Mutating a minibinder against D-ribose pyranase

The target is a bacterial D-ribose pyranase: MKKSGLLNPELSALVAQAGHTQRIVLADAGLPIPPQVRCIDVSVSAGLPQLLPVLQAILGELVVETVSLAQETRDHSPGWYSELRGVLPDVPVHEISHEALKEELPQALAVIRTGETTPYANIILHCGVNF

The starting design is a 90-residue minibinder: SEIEEAKRKIRKKAGGNREIYRKYLRYFKYLEEVYREALEELERKLASIDLSSEEGRREYSRLMRQYERFKRRYEKIKLYIRALKMLLAE

The two are predicted to dock like this:
């Protein structure tokens, strides 16, 4: 058993499959996810797990070049946005509309559903490569 | 040279597959745009900081370190775009 890293076997397999140019989405509890999109649902209840701890665990095993998130996130959830920036201080953030974010979901390798209840708290990870 | 090393690394990863080169080029062009915008925003923030206060000087140092990291990555992204264009032209 690892002392650190991903214990969830679906998440561990996902990060092992990720190559550069792949997108992984972390979603709040309410994001509508189209049925054709692979969903790894790790939610337990409202607020559990929160999204940022799941992100932190994934970042230990994944190279991320940039993240996309909704402009609505900053407008409606500025405290959560500030916490996200603290988790990813060295990764630029690309803001898009919430509708554009939803349109990107079919291109994701997977969407990870969390119990996050903060409005608009969804992010797209653009996975990098170690060249 | 830097450019020849970049081409070698890309070739090793992609195995000479031109469709993979095109996929990488689209990806790095997207990254180039994102990093350019991030650097422009950091330049505006750096220019606006009041350096007469200790808080301002600390924030300036923090943002300057971030700027230097993004700038270095941005230059690498541009190098890989050039290398990919050269490989596709072969």
């Amino acid at each position: 058993m690892k002392k650190s890293g991903l214990l969830n076997p679906e998440l561990s397999a996902l990060v092992a499959q990720a190559g550069h140019t792949q997108r992984i989405v972390l979603a709040d509890a309410g994001l509508p996810i189209p049925p054709q999109v692979r969903c790894i649902d790790v939610s337990v209840s409202a607020g559990l797990p929160q999204l940022l701890p799941v992100l932190q665990a994934i970042l230990g095993e994944l190279v991320v070049e940039t993240v996309s998130l909704a402009q609505e996130t900053r407008d409606h959830s500025p405290g959560w946005y500030s916490e996200l920036r603290g988790v990813l201080p060295d990764v630029p953030v690309h803001e898009i509309s919430h509708e554009a974010l939803k349109e990107e979901l079919p291109q994701a390798l997977a969407v990870i559903r969390t119990g996050e209840t903060t409005p608009y708290a969804n992010i797209i990870l653009h996975c990098g490569v170690n060249f | 040279s830097e450019i020849e090393e970049a081409k070698r690394k890309i070739r090793k990863k992609a195995g000479g597959n031109r469709e993979i080169y095109r996929k990488y080029l689209r990806y790095f062009k997207y990254l180039e745009e994102v990093y350019r915008e991030a650097l422009e925003e950091l330049e505006r923030k750096l220019a606006s900081i009041d350096l007469s206060s200790e808080e301002g000087r600390r924030e300036y140092s923090r943002l300057m370190r971030q700027y230097e990291r993004f700038k270095r990555r941005y230059e690498k992204i541009k190098l890989y775009i050039r290398a990919l264009k050269m490989l596709l032209a072969e």

All structures and binding outcomes here are computer predictions, not measurements.

Where does the K13N candidate stand in predicted binding relative to the reference, our best design so far, which for now is the starting one? About level. In the binder's first helix, asparagine rests against the target's H20 and F131 just as lysine did, so a positive charge seems unnecessary here. We keep K13.

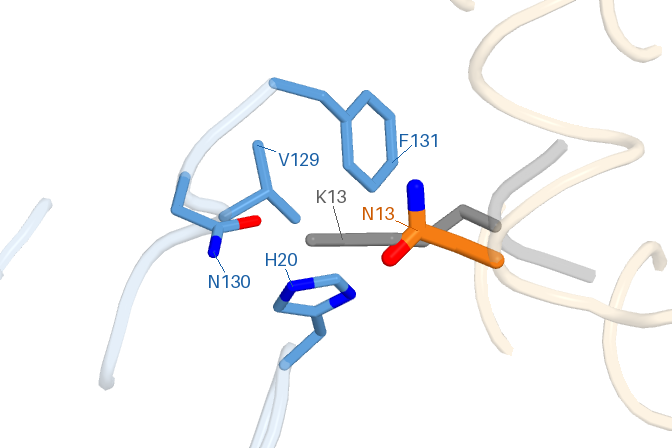
K13N near the target's H20 and F131, with the old side chain in gray, the new one in orange and target residues in blue. Each close-up shows one of several predicted models, with close polar atoms joined by dashes; the discussion ignores those that don't recur across predictions.

Is a candidate with V34Y and E37N, both in the second helix, worth pursuing? No, it is predicted to bind far worse. V34 sat against the target's P92 and H94, while E37 only grazed H94. The mutant cannot be placed on the target with confidence. Tyrosine may be too large for valine's space, but we cannot separate the two mutations, and both are dropped.

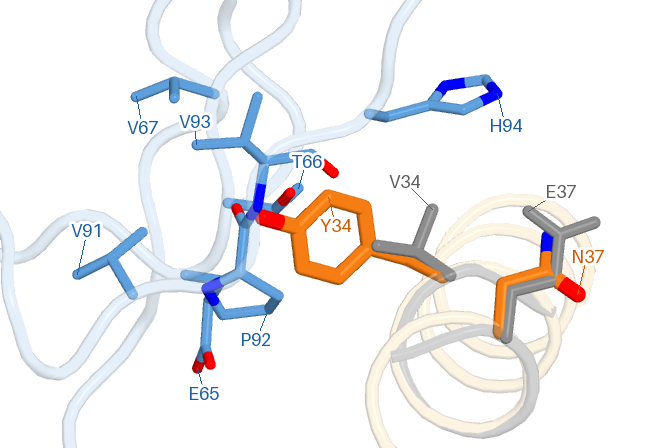
V34Y and E37N laid onto the earlier design's pose, near the target's T66, P92 and H94.

Does F70H improve or worsen modelled binding? Neither; it looks neutral. From the third helix, F70 lies on the target loop of D90, V91 and P92. Histidine loses V91 but still covers D90 and P92, which suggests that a smaller, more polar ring can do much the same job. F70 stays.

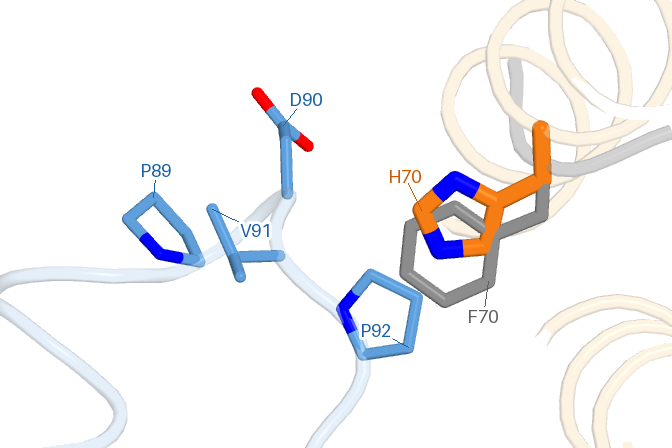
F70H beside the target's D90, V91 and P92.

Which is expected to bind more tightly, the R73N candidate or the reference? The reference. R73 reaches from the third helix to form a salt bridge with the target's E65. Asparagine, shorter and uncharged, makes no lasting contact with the target. The lost charge pair is the likely cost, so we keep arginine.

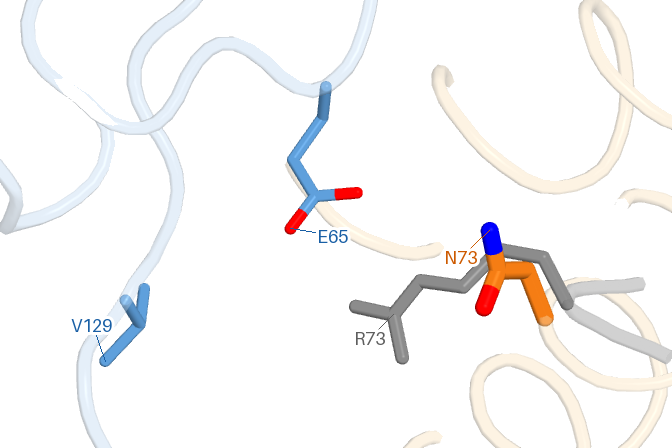
R73N with the target's E65 and V129.

Where does Y35K place in predicted binding? Behind the reference. Y35, in the second helix, hydrogen-bonds to the backbone of the target's E65 and leans on P92. Lysine keeps that bond and adds a salt bridge to E65, but leaves P92, as does the binder's V34. Apparently the new charge pair cannot make up for a ring against proline. Y35 remains.

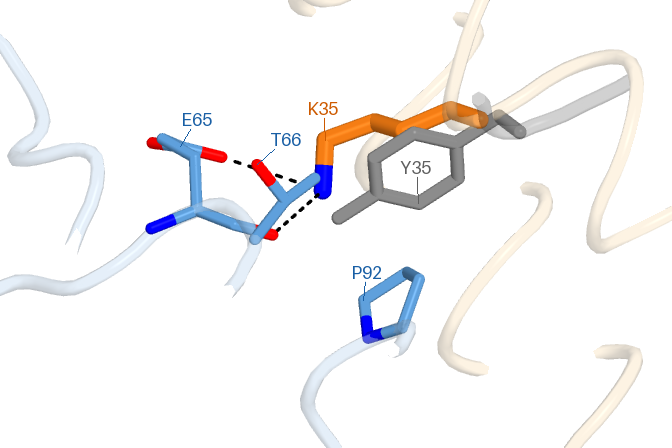
Y35K among the target's E65, T66 and P92.

Is the candidate combining K13Q and F70W worth taking further? Yes, it is predicted to bind better. Both positions keep their packing and add a hydrogen bond: Q13 to the target's H20, and W70, whose ring has an NH donor, to the backbone of the target's D90. The binder's Y80 also gains a bond to the backbone of the target's F131. Either mutation could be responsible, and both go into the new reference.

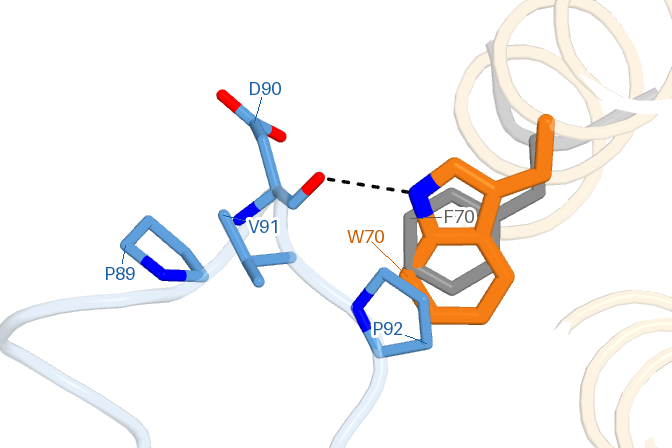
F70W beside the target loop from P89 to P92.

Do K23G and A38Y together help or hurt modelled binding? They hurt it badly. In the second helix, K23 only brushed the target's T21 and Q22, and A38 its P92. Glycine makes no stable contact, while Y38 lies on P92 and hydrogen-bonds to the target's R85. Meanwhile, the binder's F28, L31 and V34 each lose packing. Glycine may loosen the helix, or tyrosine may push it aside. Neither is kept.

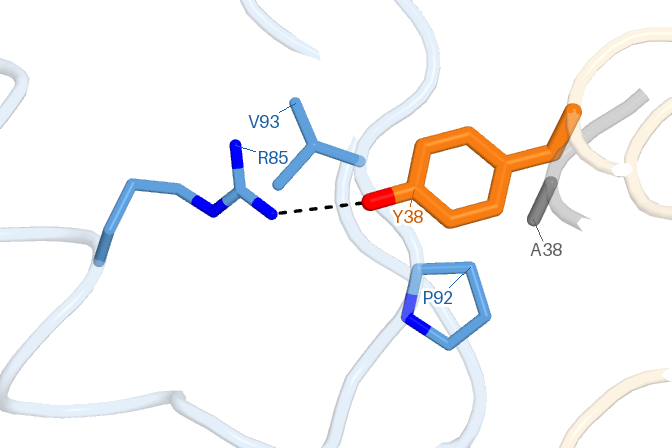
A38Y near the target's R85, P92 and V93.

Compare a candidate carrying Y24T and V34T with the reference: which has the tighter predicted binding? The reference, by a wide margin. Y24, in the second helix, covered the target's H20 and T21, whereas threonine hardly reaches the surface. T34 is valine's size but polar, and it trades the target's P92 and H94 for T66. Either loss of packing could explain the drop, so we discard both mutations.

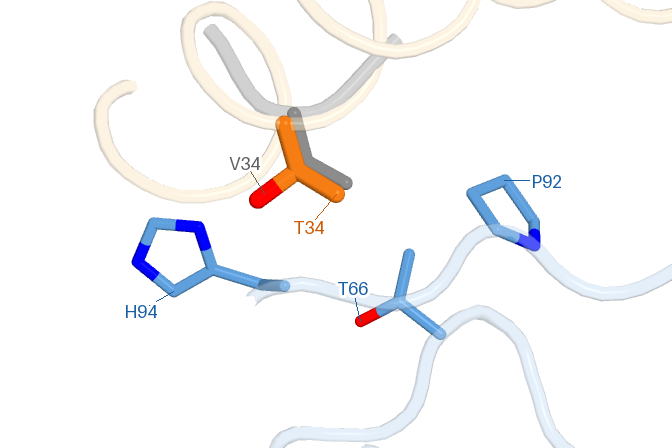
V34T with the target's T66, P92 and H94.

Where does Y80F stand in expected binding? Level with the reference. Removing the hydroxyl from this third-helix residue removes its hydrogen bond to the backbone of the target's F131, but the ring still sits against F131. That bond seems to add little. With no gain, Y80 stays.

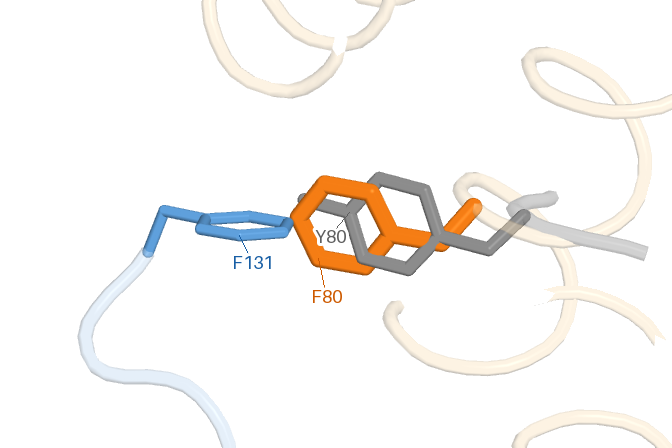
Y80F beside the target's F131.

Is F28L worth pursuing? Not for binding, which is predicted to be about the same. F28, in the second helix, rests on the target's V129 and F131, and the smaller leucine only skims them. The binder's K9 and I10 also leave F131, while its Y27 gains packing on the target's H126 and V129. These shifts may offset each other. The reference stands.

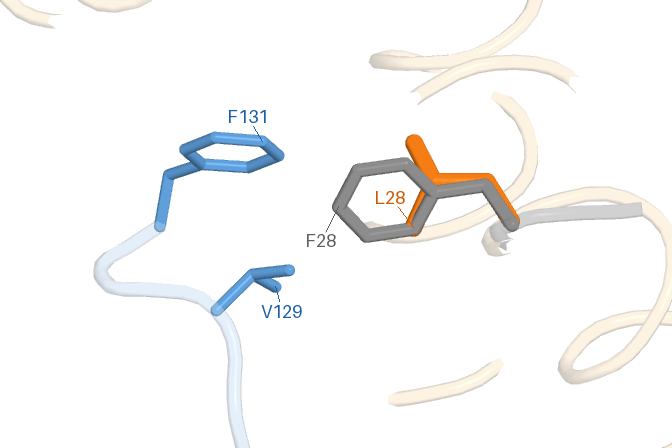
F28L near the target's V129 and F131.

Does Y30T strengthen or weaken computed binding? It weakens it. From the second helix, Y30 lies over the target's strand residues H94 and H126 and hydrogen-bonds to S68 and H94. Threonine holds none of these contacts, probably because it is too short. Ring packing and hydrogen bonds vanish together, so this candidate cannot tell us which matters. We reject it.

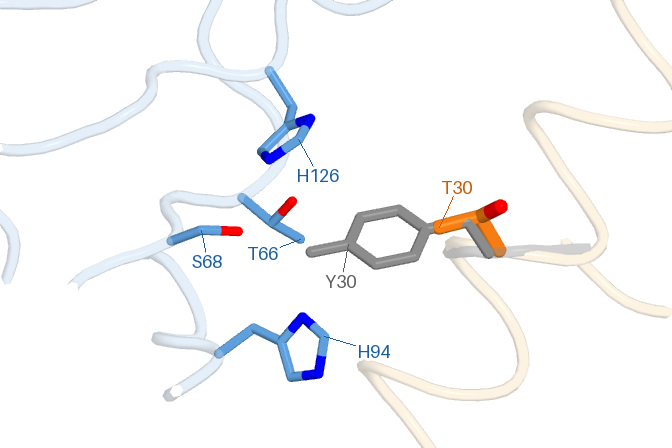
Y30T with the target's T66, S68, H94 and H126.

Which does the prediction favor, L31R or the reference? The reference. L31, in the second helix, sits against the target's E65 and T66. Arginine forms a salt bridge with E65 but leaves T66, and the binder's R73 loses its own bridge to E65. The newcomer seems merely to take R73's partner while giving up a nonpolar contact. L31 is retained.

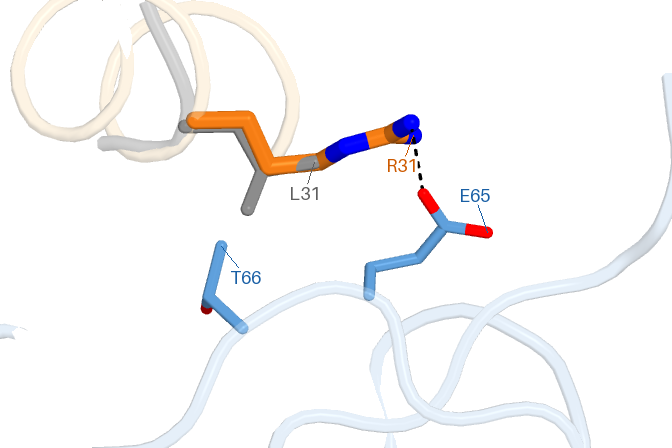
L31R beside the target's E65 and T66.

Where does Y30F fall in predicted binding? Ahead of the reference. Phenylalanine gives up the hydrogen bonds to the target's S68 and H94, yet stays on H94 and H126 and adds packing on T66. Set beside Y30T, this suggests that the ring is what counts and the hydroxyl is dispensable. F30 joins the reference.

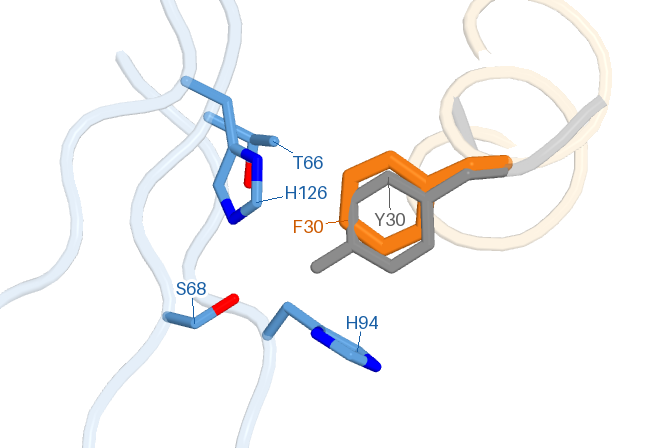
Y30F among the target's T66, S68, H94 and H126.

Is L31F worth taking forward? Not for binding; the prediction is essentially unchanged. The ring keeps leucine's contact with the target's E65 and swaps T66 for G128, while the binder's Y35 picks up packing on E65 and T66. There appears to be room for a larger nonpolar residue, but no reward for it. We stay with leucine.

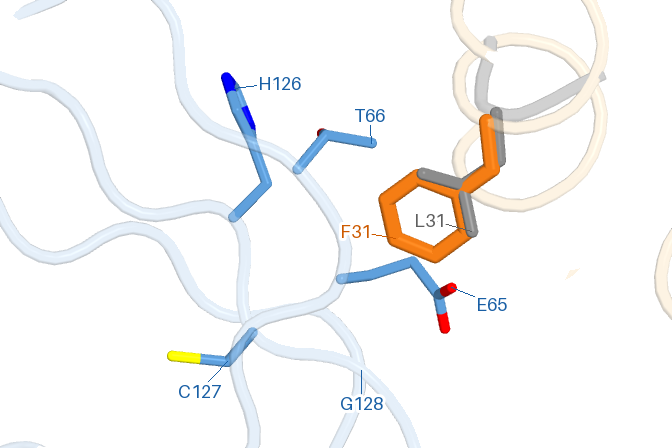
L31F near the target's E65, T66 and G128.

Does F28E improve or worsen predicted binding? It improves it. In the current reference, F28 only grazes the target's V129 and F131. Glutamate instead hydrogen-bonds to the target's H20, which the binder's Q13 releases, and the binder's K23, Y24 and Y27 gain packing on the target's T21, F131 and H20, respectively. Plausibly, an underused ring has given way to a polar partner for histidine that helps seat the helix. E28 is carried forward.

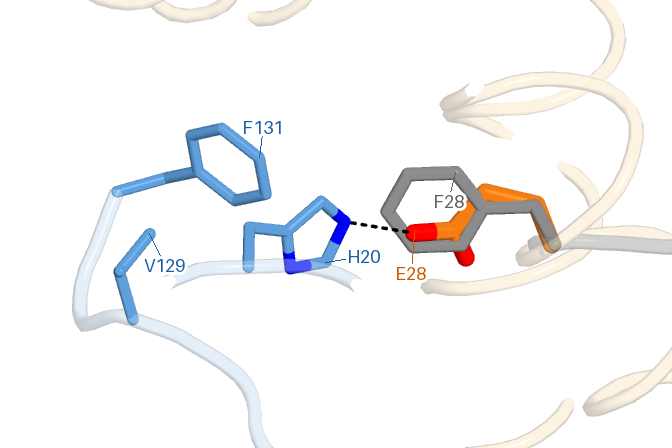
F28E with the target's H20, V129 and F131.

Between F30R and the reference, which is modelled as the tighter binder? The reference, by far. F30's packing on the target's T66, H94 and H126 disappears. Arginine finds a salt bridge with the target's E104, but also brings its positive charge close to the target's R23. Lost ring packing and repulsion probably outweigh the bridge. We keep F30.

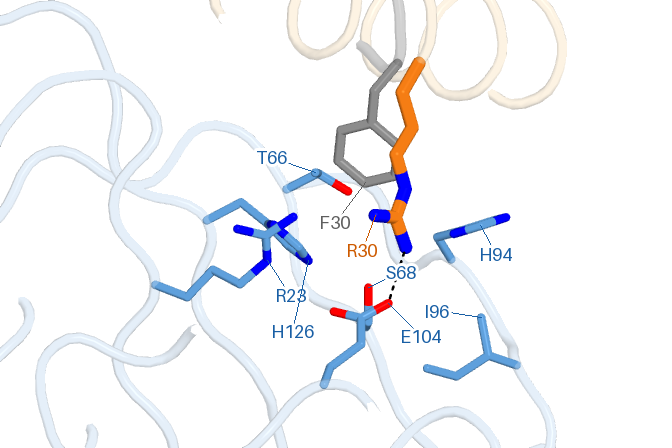
F30R near the target's R23, H94, E104 and H126.

Where does a candidate with L31I and Y80L stand in expected binding? Even with the reference. Isoleucine keeps the target's E65 but loses T66, and leucine still touches the target's F131, as tyrosine did. Both positions seem to tolerate other nonpolar side chains, although opposing effects could be hidden in the pair. Neither mutation is adopted.

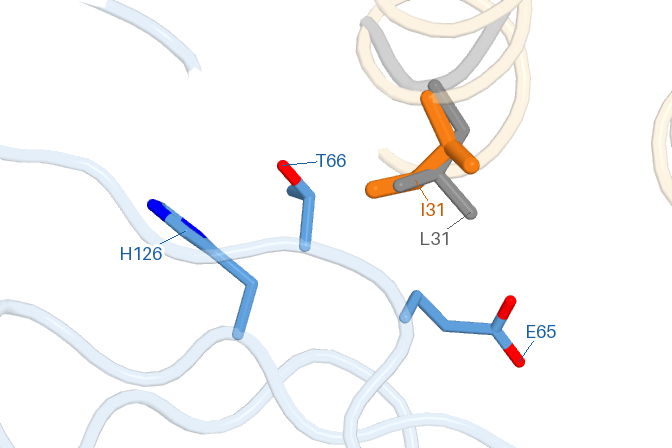
L31I with the target's E65, T66 and H126.

Is F30Y, which restores the original tyrosine, worth pursuing? Not for binding, which is predicted to stay about the same. The hydrogen bonds to the target's S68 and H94 return, packing on H94 and H126 persists, and the T66 contact goes. Phenylalanine won the earlier comparison, before E28 was present, and the contacts do not explain why the two now tie. Its advantage may depend on the surrounding residues. F30 stays.

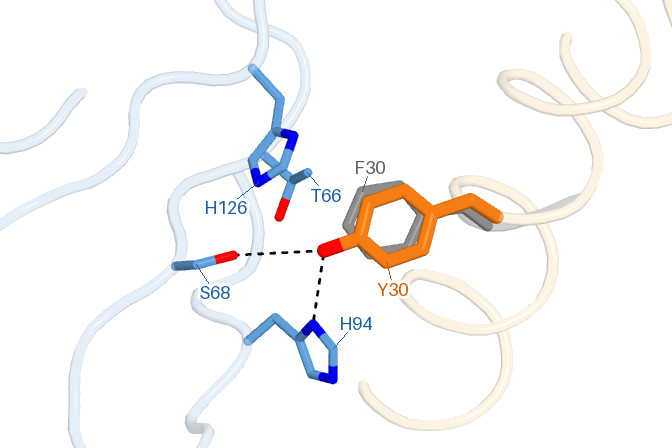
F30Y among the target's T66, S68, H94 and H126.

The best design overall carries K13Q, F28E, Y30F and F70W. It is predicted to bind far better than the starting design, with a confidently modelled interface: SEIEEAKRKIRKQAGGNREIYRKYLRYEKFLEEVYREALEELERKLASIDLSSEEGRREYSRLMRQYERWKRRYEKIKLYIRALKMLLAE

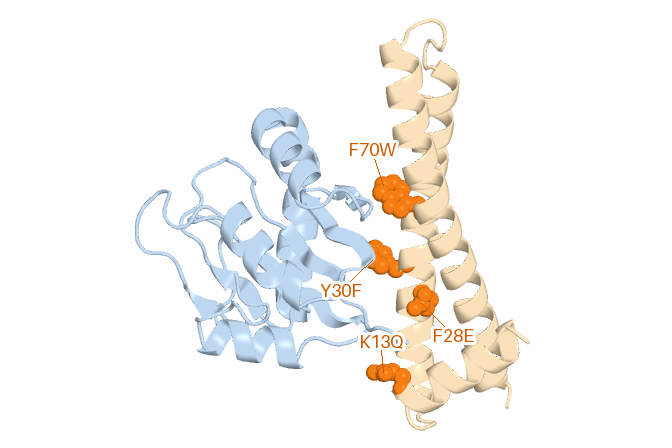
The final complex, with the target in pale blue, the binder in pale orange and side chains that differ from the start as orange spheres.

So what does this target want from a binder? The predictions favor an aromatic ring at binder position 30 over the target's H94 and H126, and tyrosine at 35 against its P92. They favor a nonpolar residue at 31 and arginine at 73, both facing the target's E65. At the target's H20, they prefer glutamate from position 28. A ring at 70 suits the target's D90 to P92 loop, with tryptophan improving the design in combination with Q13. Position 80 is more forgiving, as tyrosine, phenylalanine and leucine all serve against the target's F131.

The binder's Y24 and V34 look worth preserving, as do K23 and A38, though each was changed only within a pair of mutations. Y27, which lies across the target's H20, T21 and H126, was never varied. The predictions argue against short side chains at 30 and 73, and against positive charges at 30, 31 and 35: each of those three substitutions gains a salt bridge, gives up packing and is expected to bind worse.